# A minibinder against an ABC transporter ATP-binding protein

The binder covers a mixed surface on the ATP-binding protein of an ABC transporter from Gammaproteobacteria. Helices and short strands supply nonpolar side chains, while the surrounding loops offer aromatic rings, charges and exposed backbone. All structures and binding effects described here come from computation, not experiment.

Target sequence: MSLIVTRNLTKRYGSKTALDDVSLQVEAGAPVALVGPNGAGKTTLMSLMCGYIQPDGGSLEILGHVPGSRQLLGKVCALPQDALLDPNFSVGEQLSFFASLQGFSAKDARREAERVLELVELKDAARHKPTALSHGMGKRVAIAQALIGTPQLVLLDEPTAGLDPANARAVRELISHASEQTTFLISSHNLEELERLCDTVLYLDKGKLSQSLSIKSESVERFLTLSLQDSAGEELGDKLSTLPGVHSVKRQHNGREFIIGFEPASRDYGLEKAALELLAIEGIRYRQLLNGKSLEDKLFS

The starting binder, with three helices and 69 residues: MKTSKMTQEELIKYIAELAKEFREKNGGDSEDLFEYIRKALKELKKDFGIDNADLVYFYQAFLWFLNLR

Computed backbone of the complex, before any changes:
């Protein structure tokens, strides 16, 4: 059953159309990326999913319910980009408070606070106030608060914005781990950081959904992307074309990348092995072998 | 005494107005923020008769609106 469904969803602010005829469908599971430039309508769409604003046209359902309905209580949570923590209370105290608002008993609220802190690997930080946390630790605690009650959907608005690379990676790893029980919708303007994390990408621009991709869709035709250390000429492309099942080879990035279209014969990795053996014979070093196309090539090819 | 429940729309409008007022008075960045939230939650429960489900919704929505630019 679909987690999120919109049909011709439209939202206006005066003369500005923030969302224009947006139709999409999201399944529960791996994280979903909501990508686009600032002002594309990402926050407006997320605000509609929370029920904080009302659409001007079309419809939107979360788990088959209108956003903000009582049937969704504890099932949907949203975290703004610069989520704040209460500086007057320890991390453990404020997480317990939030759990108690959801109806947990005092005992169960403390257990739930401990559970989500362990999830973000900050169990030892429970006695600290937010002022004693690094910026990255504070972000992970905010995400832990969003996970209280094991919601089915969590919306994260630019969760890695302003973080250094190490902290951004830690947040992505946290999301990956937590996604076993919770579906995340993550807004970002940086597609590359989400490529390994997300199975579905929704590209929003000027209020319109311009692309919707599912990385796990079934296909008769498969692709293998071969990235090289050094440029190779068309001769490599010709040799790759002779491999079993190959029907196309596209050389790009001045010979540093080859996209190989093939028809799968079995799940024995026969083409991958043959391609790597060919590289070894030719003395060609590779950087990456990707099953499929890059997100950029999927979105813009 | 107020015995009528707020509709969801009325509650959301109330929350958005509170967030705007807090931002205008405090710049939106104050150690008193969460005391303000707790006071508002207590008043909503006491004076308007909203239940715990609506209090959770208020807490999350208030922080969301406060963070909008």
């Amino acid at each position: 059953m679909s987690l999120i469904v919109t049909r011709n969803l439209t939202k206006r602010y005066g003369s500005k159309t923030a969302l224009d005829d947006v139709s999409l469908q999201v399944e529960a599971g791996a994280p979903v990326a909501l990508v686009g430039p600032n002002g594309a309508g990402k926050t407006t769409l997320m605000s509609l999913m929370c029920g904080y604003i009302q659409p001007d046209g079309g419809s939107l359902e979360i788990l088959g319910h209108v956003p903000g309905s009582r049937q969704l209580l504890g099932k949907v949570c949203a975290l703004p980009q610069d989520a704040l923590l209460d500086p007057n209370f320890s991390v453990g105290e404020q997480l317990s408070f939030f759990a108690s608002l959801q109806g947990f008993s005092a005992k169960d609220a403390r257990r739930e606070a401990e559970r989500v802190l362990e999830l973000v690997e900050l169990k030892d930080a429970a006695r600290h106030k937010p002022t004693a946390l690094s910026h990255g630790m504070g972000k992970r605690v905010a995400i832990a608060q969003a996970l209280i009650g094991t919601p089915q959907l969590v919306l994260l608005d630019e969760p890695t914005a302003g973080l250094d690379p190490a902290n951004a990676r830690a947040v992505r790893e946290l999301i990956s781990h937590a996604s076993e029980q919770t579906t995340f919708l993550i807004s970002s303007h940086n597609l590359e950081e989400l490529e390994r994390l997300c199975d579905t990408v929704l590209y929003l621009d000027k209020g319109k959904l311009s692309q919707s991709l599912s990385i796990k869709s079934e296909s008769v035709e498969r692709f293998l992307t071969l990235s090289l250390q050094d440029s190779a000429g068309e001769e490599l492309g010709d040799k790759l074309s002779t491999l079993p099942g190959v029907h196309s080879v596209k050389r790009q990035h001045n010979g540093r990348e080859f996209i190989i279209g093939f028809e799968p014969a079995s799940r024995d990795y026969g083409l991958e092995k043959a391609a790597l053996e060919l590289l070894a014979i030719e003395g060609i070093r590779y950087r990456q072998l990707l099953n499929g196309k890059s997100l950029e090539d999927k979105l813009f090819s | 005494m107020k015995t009528s429940k707020m509709t969801q729309e009325e509650l959301i409008k109330y929350i958005a107005e509170l967030a705007k007022e807090f931002r205008e008075k405090n710049g939106g960045d104050s150690e008193d923020l969460f005391e303000y939230i707790r006071k508002a939650l207590k008043e909503l429960k006491k004076d308007f008769g909203i239940d715990n489900a609506d209090l959770v919704y208020f807490y999350q929505a208030f922080l969301w609106f406060l963070n909008l630019r």

Each round mutates the baseline, the best design up to that point, and is compared with it.

## Helix 2 and the end of helix 3

Round 1 puts lysine in place of Phe34, in binder helix 2, and predicted affinity falls. The phenylalanine rests against target Leu84, Leu85 and Asp86. Lysine instead lies against target Phe89 and Phe97, with its backbone hydrogen-bonded to Asp86, and binder Arg38 loses its salt bridge to that aspartate. A charged group probably suits these aromatic neighbours poorly.

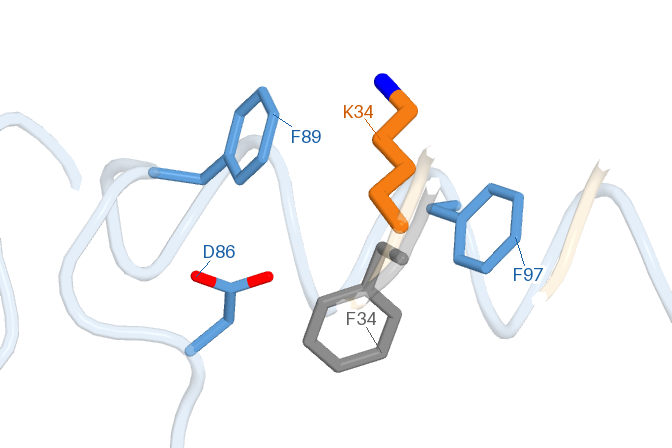
Lysine in place of binder Phe34 near target Asp86, Phe89 and Phe97, with the old binder laid onto the new pose; in close-ups the old side chain is gray, the new one orange and the target's residues blue. These views use one predicted model apiece and draw its polar contacts as dashes; the text goes by what most predictions agree on, which may be fewer bonds.

Round 2 tries leucine in place of Phe65, in binder helix 3, with no appreciable change in predicted affinity. Both side chains lean on target Tyr52, suggesting that this contact does not require a ring.

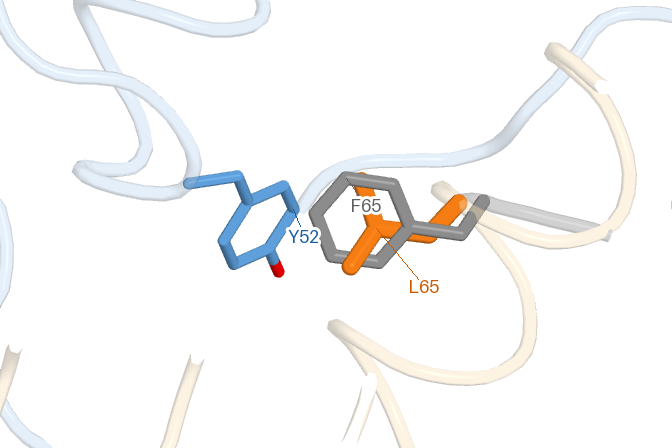
Leucine in place of binder Phe65, beside target Tyr52.

In round 3, glutamine in place of Asn67, near the end of the same helix, leaves predicted affinity level. The longer amide still touches target Pro80 and Asp82 but gives up the hydrogen bond to the Asp82 backbone, which therefore seems dispensable.

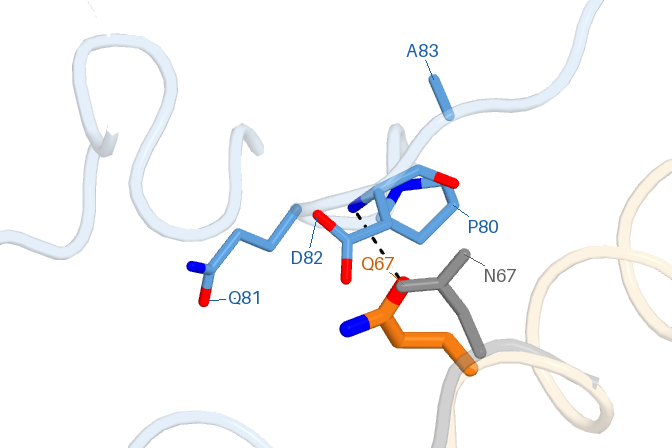
Glutamine in place of binder Asn67, with target Pro80, Gln81, Asp82 and Ala83.

## Helices 2 and 3 and their connecting loop

Round 4 introduces serine in place of Asp51, in the binder loop before helix 3, and predicted affinity holds steady. Either residue only grazes target Arg70, so removing the charge appears to cost little.

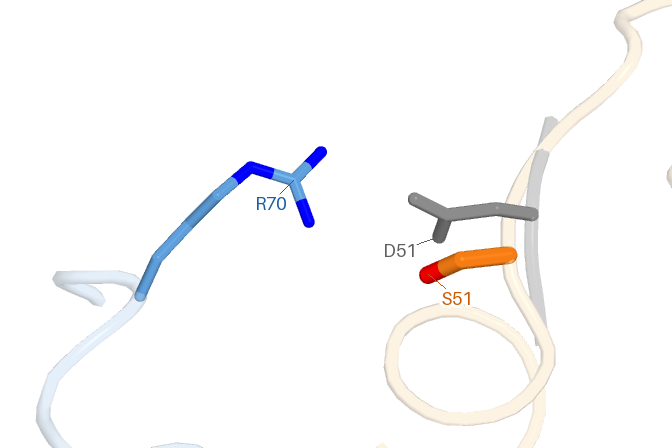
Serine in place of binder Asp51, near target Arg70.

With leucine in place of binder Phe34, round 5 yields a predicted gain. Leucine gives up contact with target Leu84 and Leu85, keeps Asp86, and settles against Phe89, Gln94, Phe97 and Phe98. The backbones of binder Leu33 and Leu34 hydrogen-bond to Asp86, while binder Ser30 touches target Leu84 and bonds to the Leu85 backbone.

The Arg38 salt bridge disappears here too, so its loss alone is unlikely to explain round 1. A compact, branched hydrocarbon probably fits among the target's rings better than phenylalanine or lysine does. Leu34 joins the baseline.

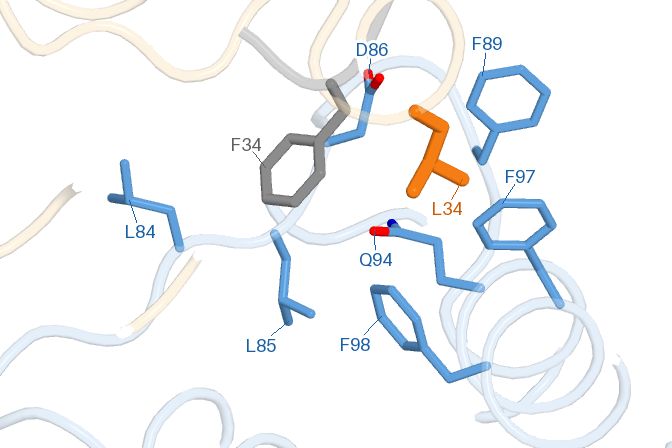
Leucine in place of binder Phe34, with target Leu84, Leu85, Asp86, Phe89, Gln94, Phe97 and Phe98.

Round 6 places leucine in place of Tyr57, in binder helix 3, and is neutral for predicted affinity. Tyrosine spans target Tyr52, Gly68 and Leu73, whereas leucine reaches only Tyr52. The ring's extra reach seems to add little.

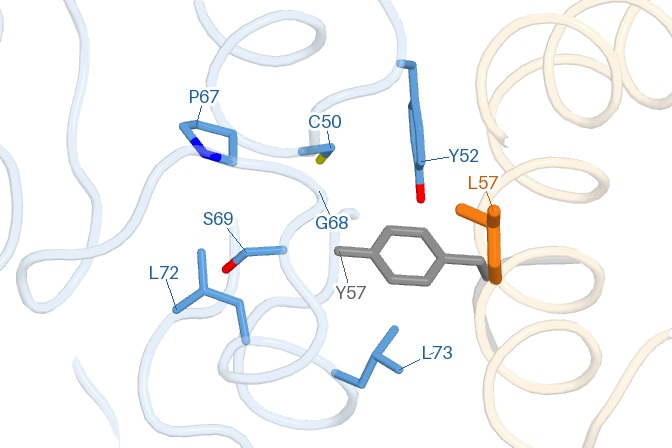
Leucine in place of binder Tyr57, with nearby target residues including Tyr52, Gly68 and Leu73.

Glutamate in place of binder Asp51, in round 7, brings neither a predicted gain nor a loss. In the current baseline the aspartate forms a salt bridge with target Arg70, which glutamate merely brushes. Together with the serine result, this suggests that the loop position is tolerant.

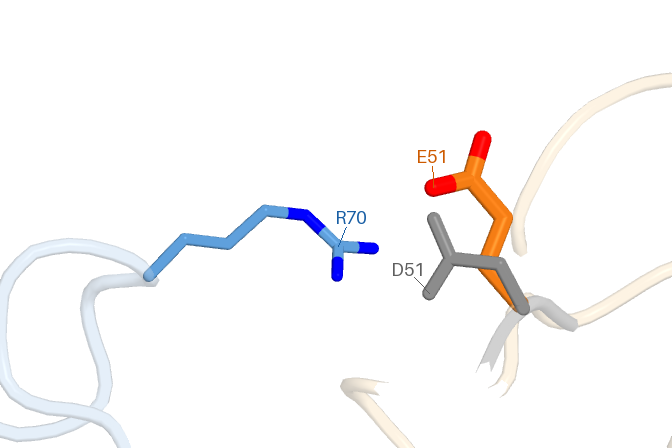
Glutamate in place of binder Asp51, near target Arg70.

Round 8 tests tyrosine in place of binder Leu34, and the result is a predicted loss. Tyrosine keeps the backbone hydrogen bond and the packing against target Asp86, Phe89 and Phe97, but not the contacts with Gln94 and Phe98. Binder Ile37 also comes away from Phe97. As with phenylalanine, a broad, rigid ring may be unable to sit as deeply as leucine.

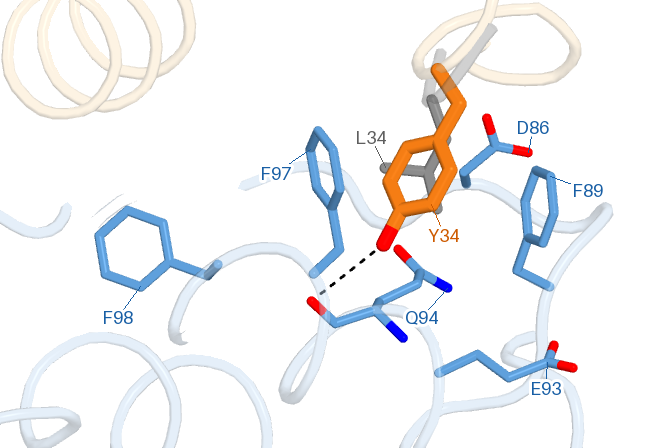
Tyrosine in place of binder Leu34, with target Asp86, Phe89, Glu93, Gln94, Phe97 and Phe98.

For round 9, valine in place of Gln60, midway along binder helix 3, leaves predicted affinity essentially unchanged. Glutamine skims target Tyr52, Val76 and Cys77, while valine packs against Ala78 and Phe98. Binder Leu34 and Ile37 lose contact with target Phe98 and Phe97, respectively, which may offset the new packing.

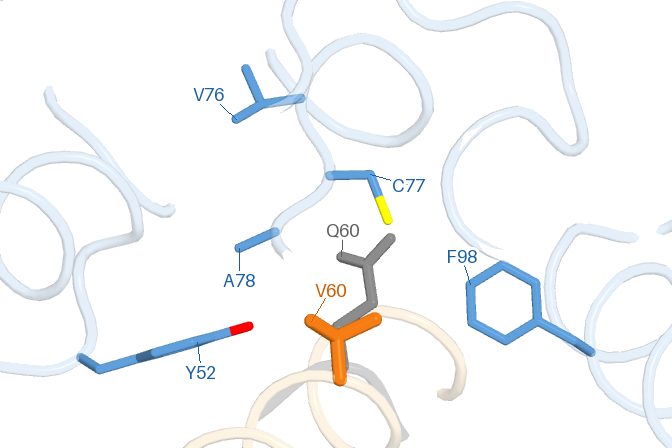
Valine in place of binder Gln60, with target Tyr52, Val76, Cys77, Ala78 and Phe98.

## Helices 1 and 2 and their connecting loop

Round 10 combines tyrosine in place of Glu9, in binder helix 1, with tryptophan in place of binder Leu34, and predicted affinity falls sharply. Glu9 has no consistent target contact in the baseline, while Leu34 sits among the target's phenylalanines. The mutant cannot be placed reliably on the target, so its contacts are unknown. Crowding by tryptophan would agree with the other rings tried at position 34, but neither mutation is tested alone.

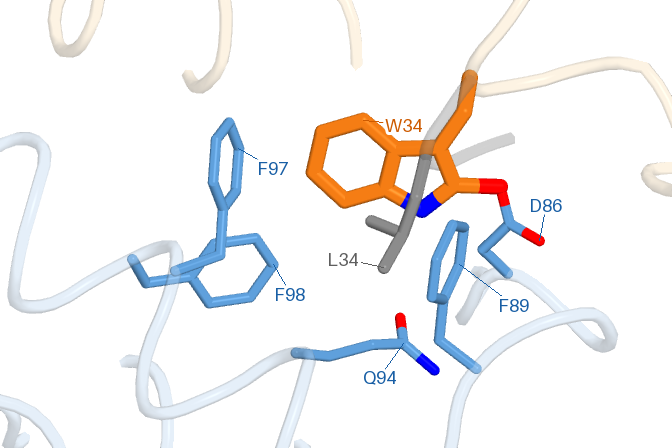
Tryptophan in place of binder Leu34, with target Asp86, Phe89, Gln94, Phe97 and Phe98.

In round 11, with serine in place of Glu31 in the binder loop before helix 2, predicted affinity rises. Glutamate only skirts target Pro87 and Asn88, and serine is similarly marginal there and at Asp86, so the contacts do not explain the result. Removing a negative charge near Asp86 is one possible reason. Ser31 is carried forward.

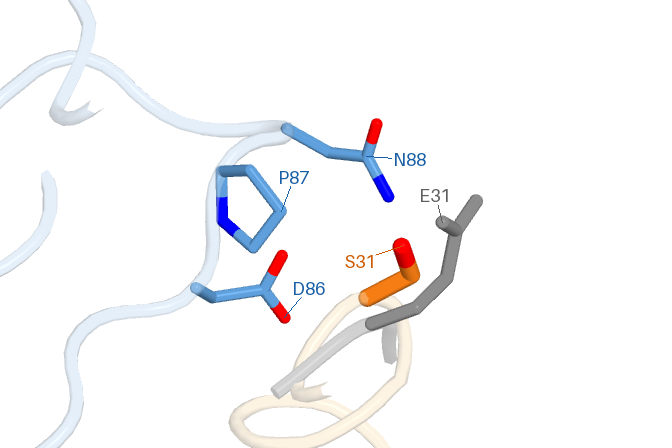
Serine in place of binder Glu31, near target Asp86, Pro87 and Asn88.

Round 12 pairs isoleucine in place of Leu33 with histidine in place of Leu41, both in binder helix 2, for a predicted loss. Isoleucine keeps the packing and backbone hydrogen bond at target Asp86 but loses Leu84. Histidine still meets target Leu101, although with a more polar side chain. Either mutation could weaken the nonpolar packing, and their effects cannot be separated.

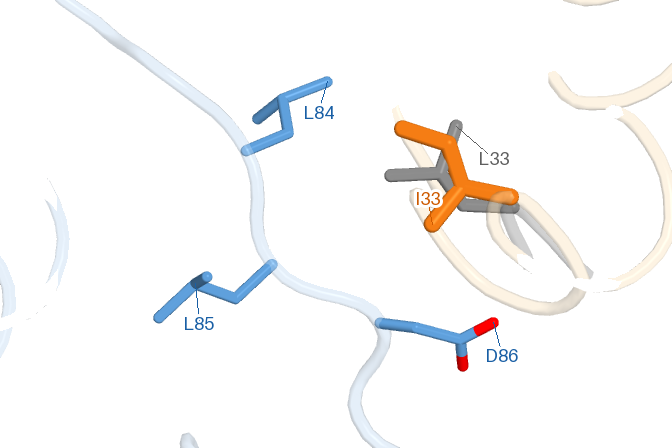
Isoleucine in place of binder Leu33, with target Leu84, Leu85 and Asp86.

## The Tyr52 and Leu84 flanks of the target

Round 13 brings asparagine in place of Ile12, in binder helix 1, and glutamate in place of Asp54, in binder helix 3; predicted affinity rises. Isoleucine simply packs against target Tyr52, whereas asparagine also hydrogen-bonds to the Gly51 and Tyr52 backbone. Glutamate preserves the salt bridge to target Arg70 and adds packing against it. Binder Gln8 moves its hydrogen bonding from target Gly68 to the backbone of Gly51 and Pro67.

An amide suits exposed backbone, and a longer acid can lie along an arginine, so either mutation or both could be responsible. Both enter the baseline.

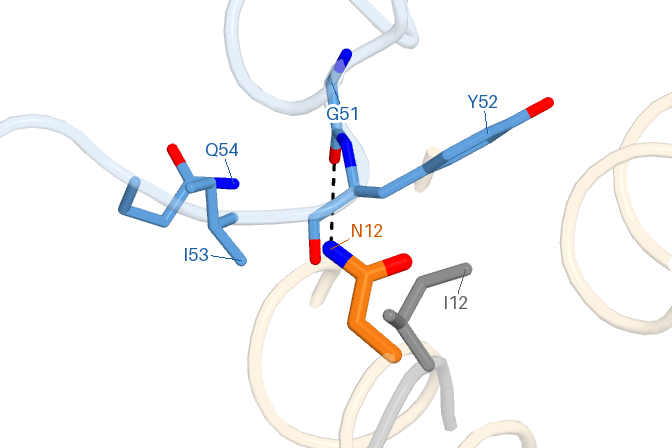
Asparagine in place of binder Ile12, with target Gly51, Tyr52, Ile53 and Gln54.

Phenylalanine in place of Leu66, late in binder helix 3, gives a predicted loss in round 14. Leucine packs against target Leu84, which the ring scarcely reaches. Binder Leu33, Leu34 and Ile37 also lose contact with target Leu84, Phe98 and Phe97, respectively, suggesting that the extra bulk unsettles helix 2.

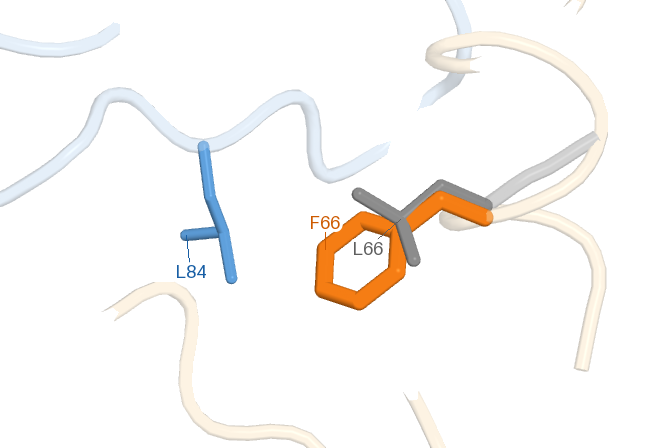
Phenylalanine in place of binder Leu66, near target Leu84.

Round 15 tries phenylalanine in place of binder Asn67, and predicted affinity stays about the same. Asparagine touches only target Pro80 in this baseline, while the ring also covers Asp82, Ala83 and Leu84. Binder Ser30, Leu33 and Leu66 all lose Leu84, so the ring seems to replace existing packing without a net benefit.

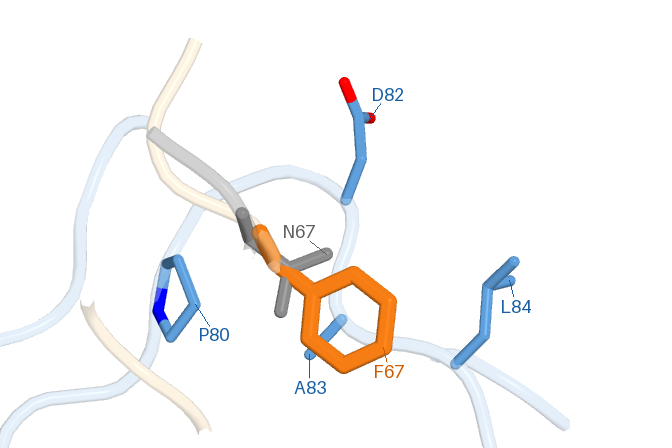
Phenylalanine in place of binder Asn67, with target Pro80, Asp82, Ala83 and Leu84.

## The interface as a whole

The best design is that of round 13, carrying Asn12, Ser31, Leu34 and Glu54. It shows a large predicted gain over the start, and its interface is modelled with confidence.

Final sequence: MKTSKMTQEELNKYIAELAKEFREKNGGDSSDLLEYIRKALKELKKDFGIDNAELVYFYQAFLWFLNLR

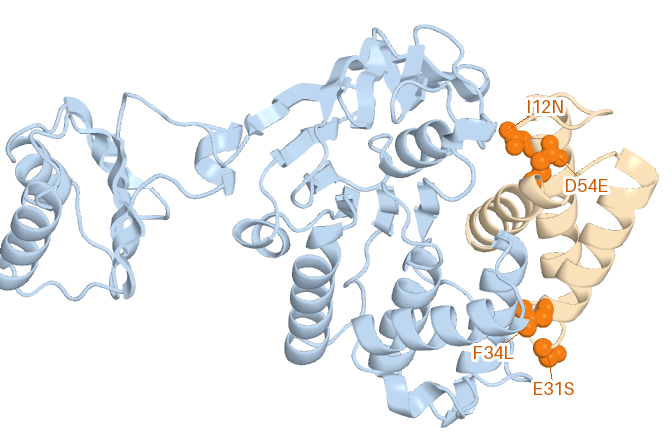
The final complex, with the target pale blue, the binder pale orange and the side chains that differ from the start as orange spheres.

The predictions favor compact aliphatic side chains against the target's Leu84 and its Phe89, Phe97 and Phe98 cluster. The clearest preferences are for leucine at binder positions 34 and 66, with Leu33 and Leu41 also worth retaining. Binder Trp64 lies among target Met46, Tyr52, Ala78 and Pro80 and hydrogen-bonds to Ser47; it looks central, although it is never mutated.

At the polar edges, the predictions favor serine at binder position 31, near the helix 2 backbone that engages target Asp86. They also favor Asn12 and Glu54 as a pair, facing the target's Gly51–Tyr52 backbone and Arg70. Binder positions 51, 57, 60, 65 and 67 tolerate the substitutions tried. The predictions argue against lysine or aromatic rings at binder position 34, phenylalanine at 66, and the combination of Ile33 with His41.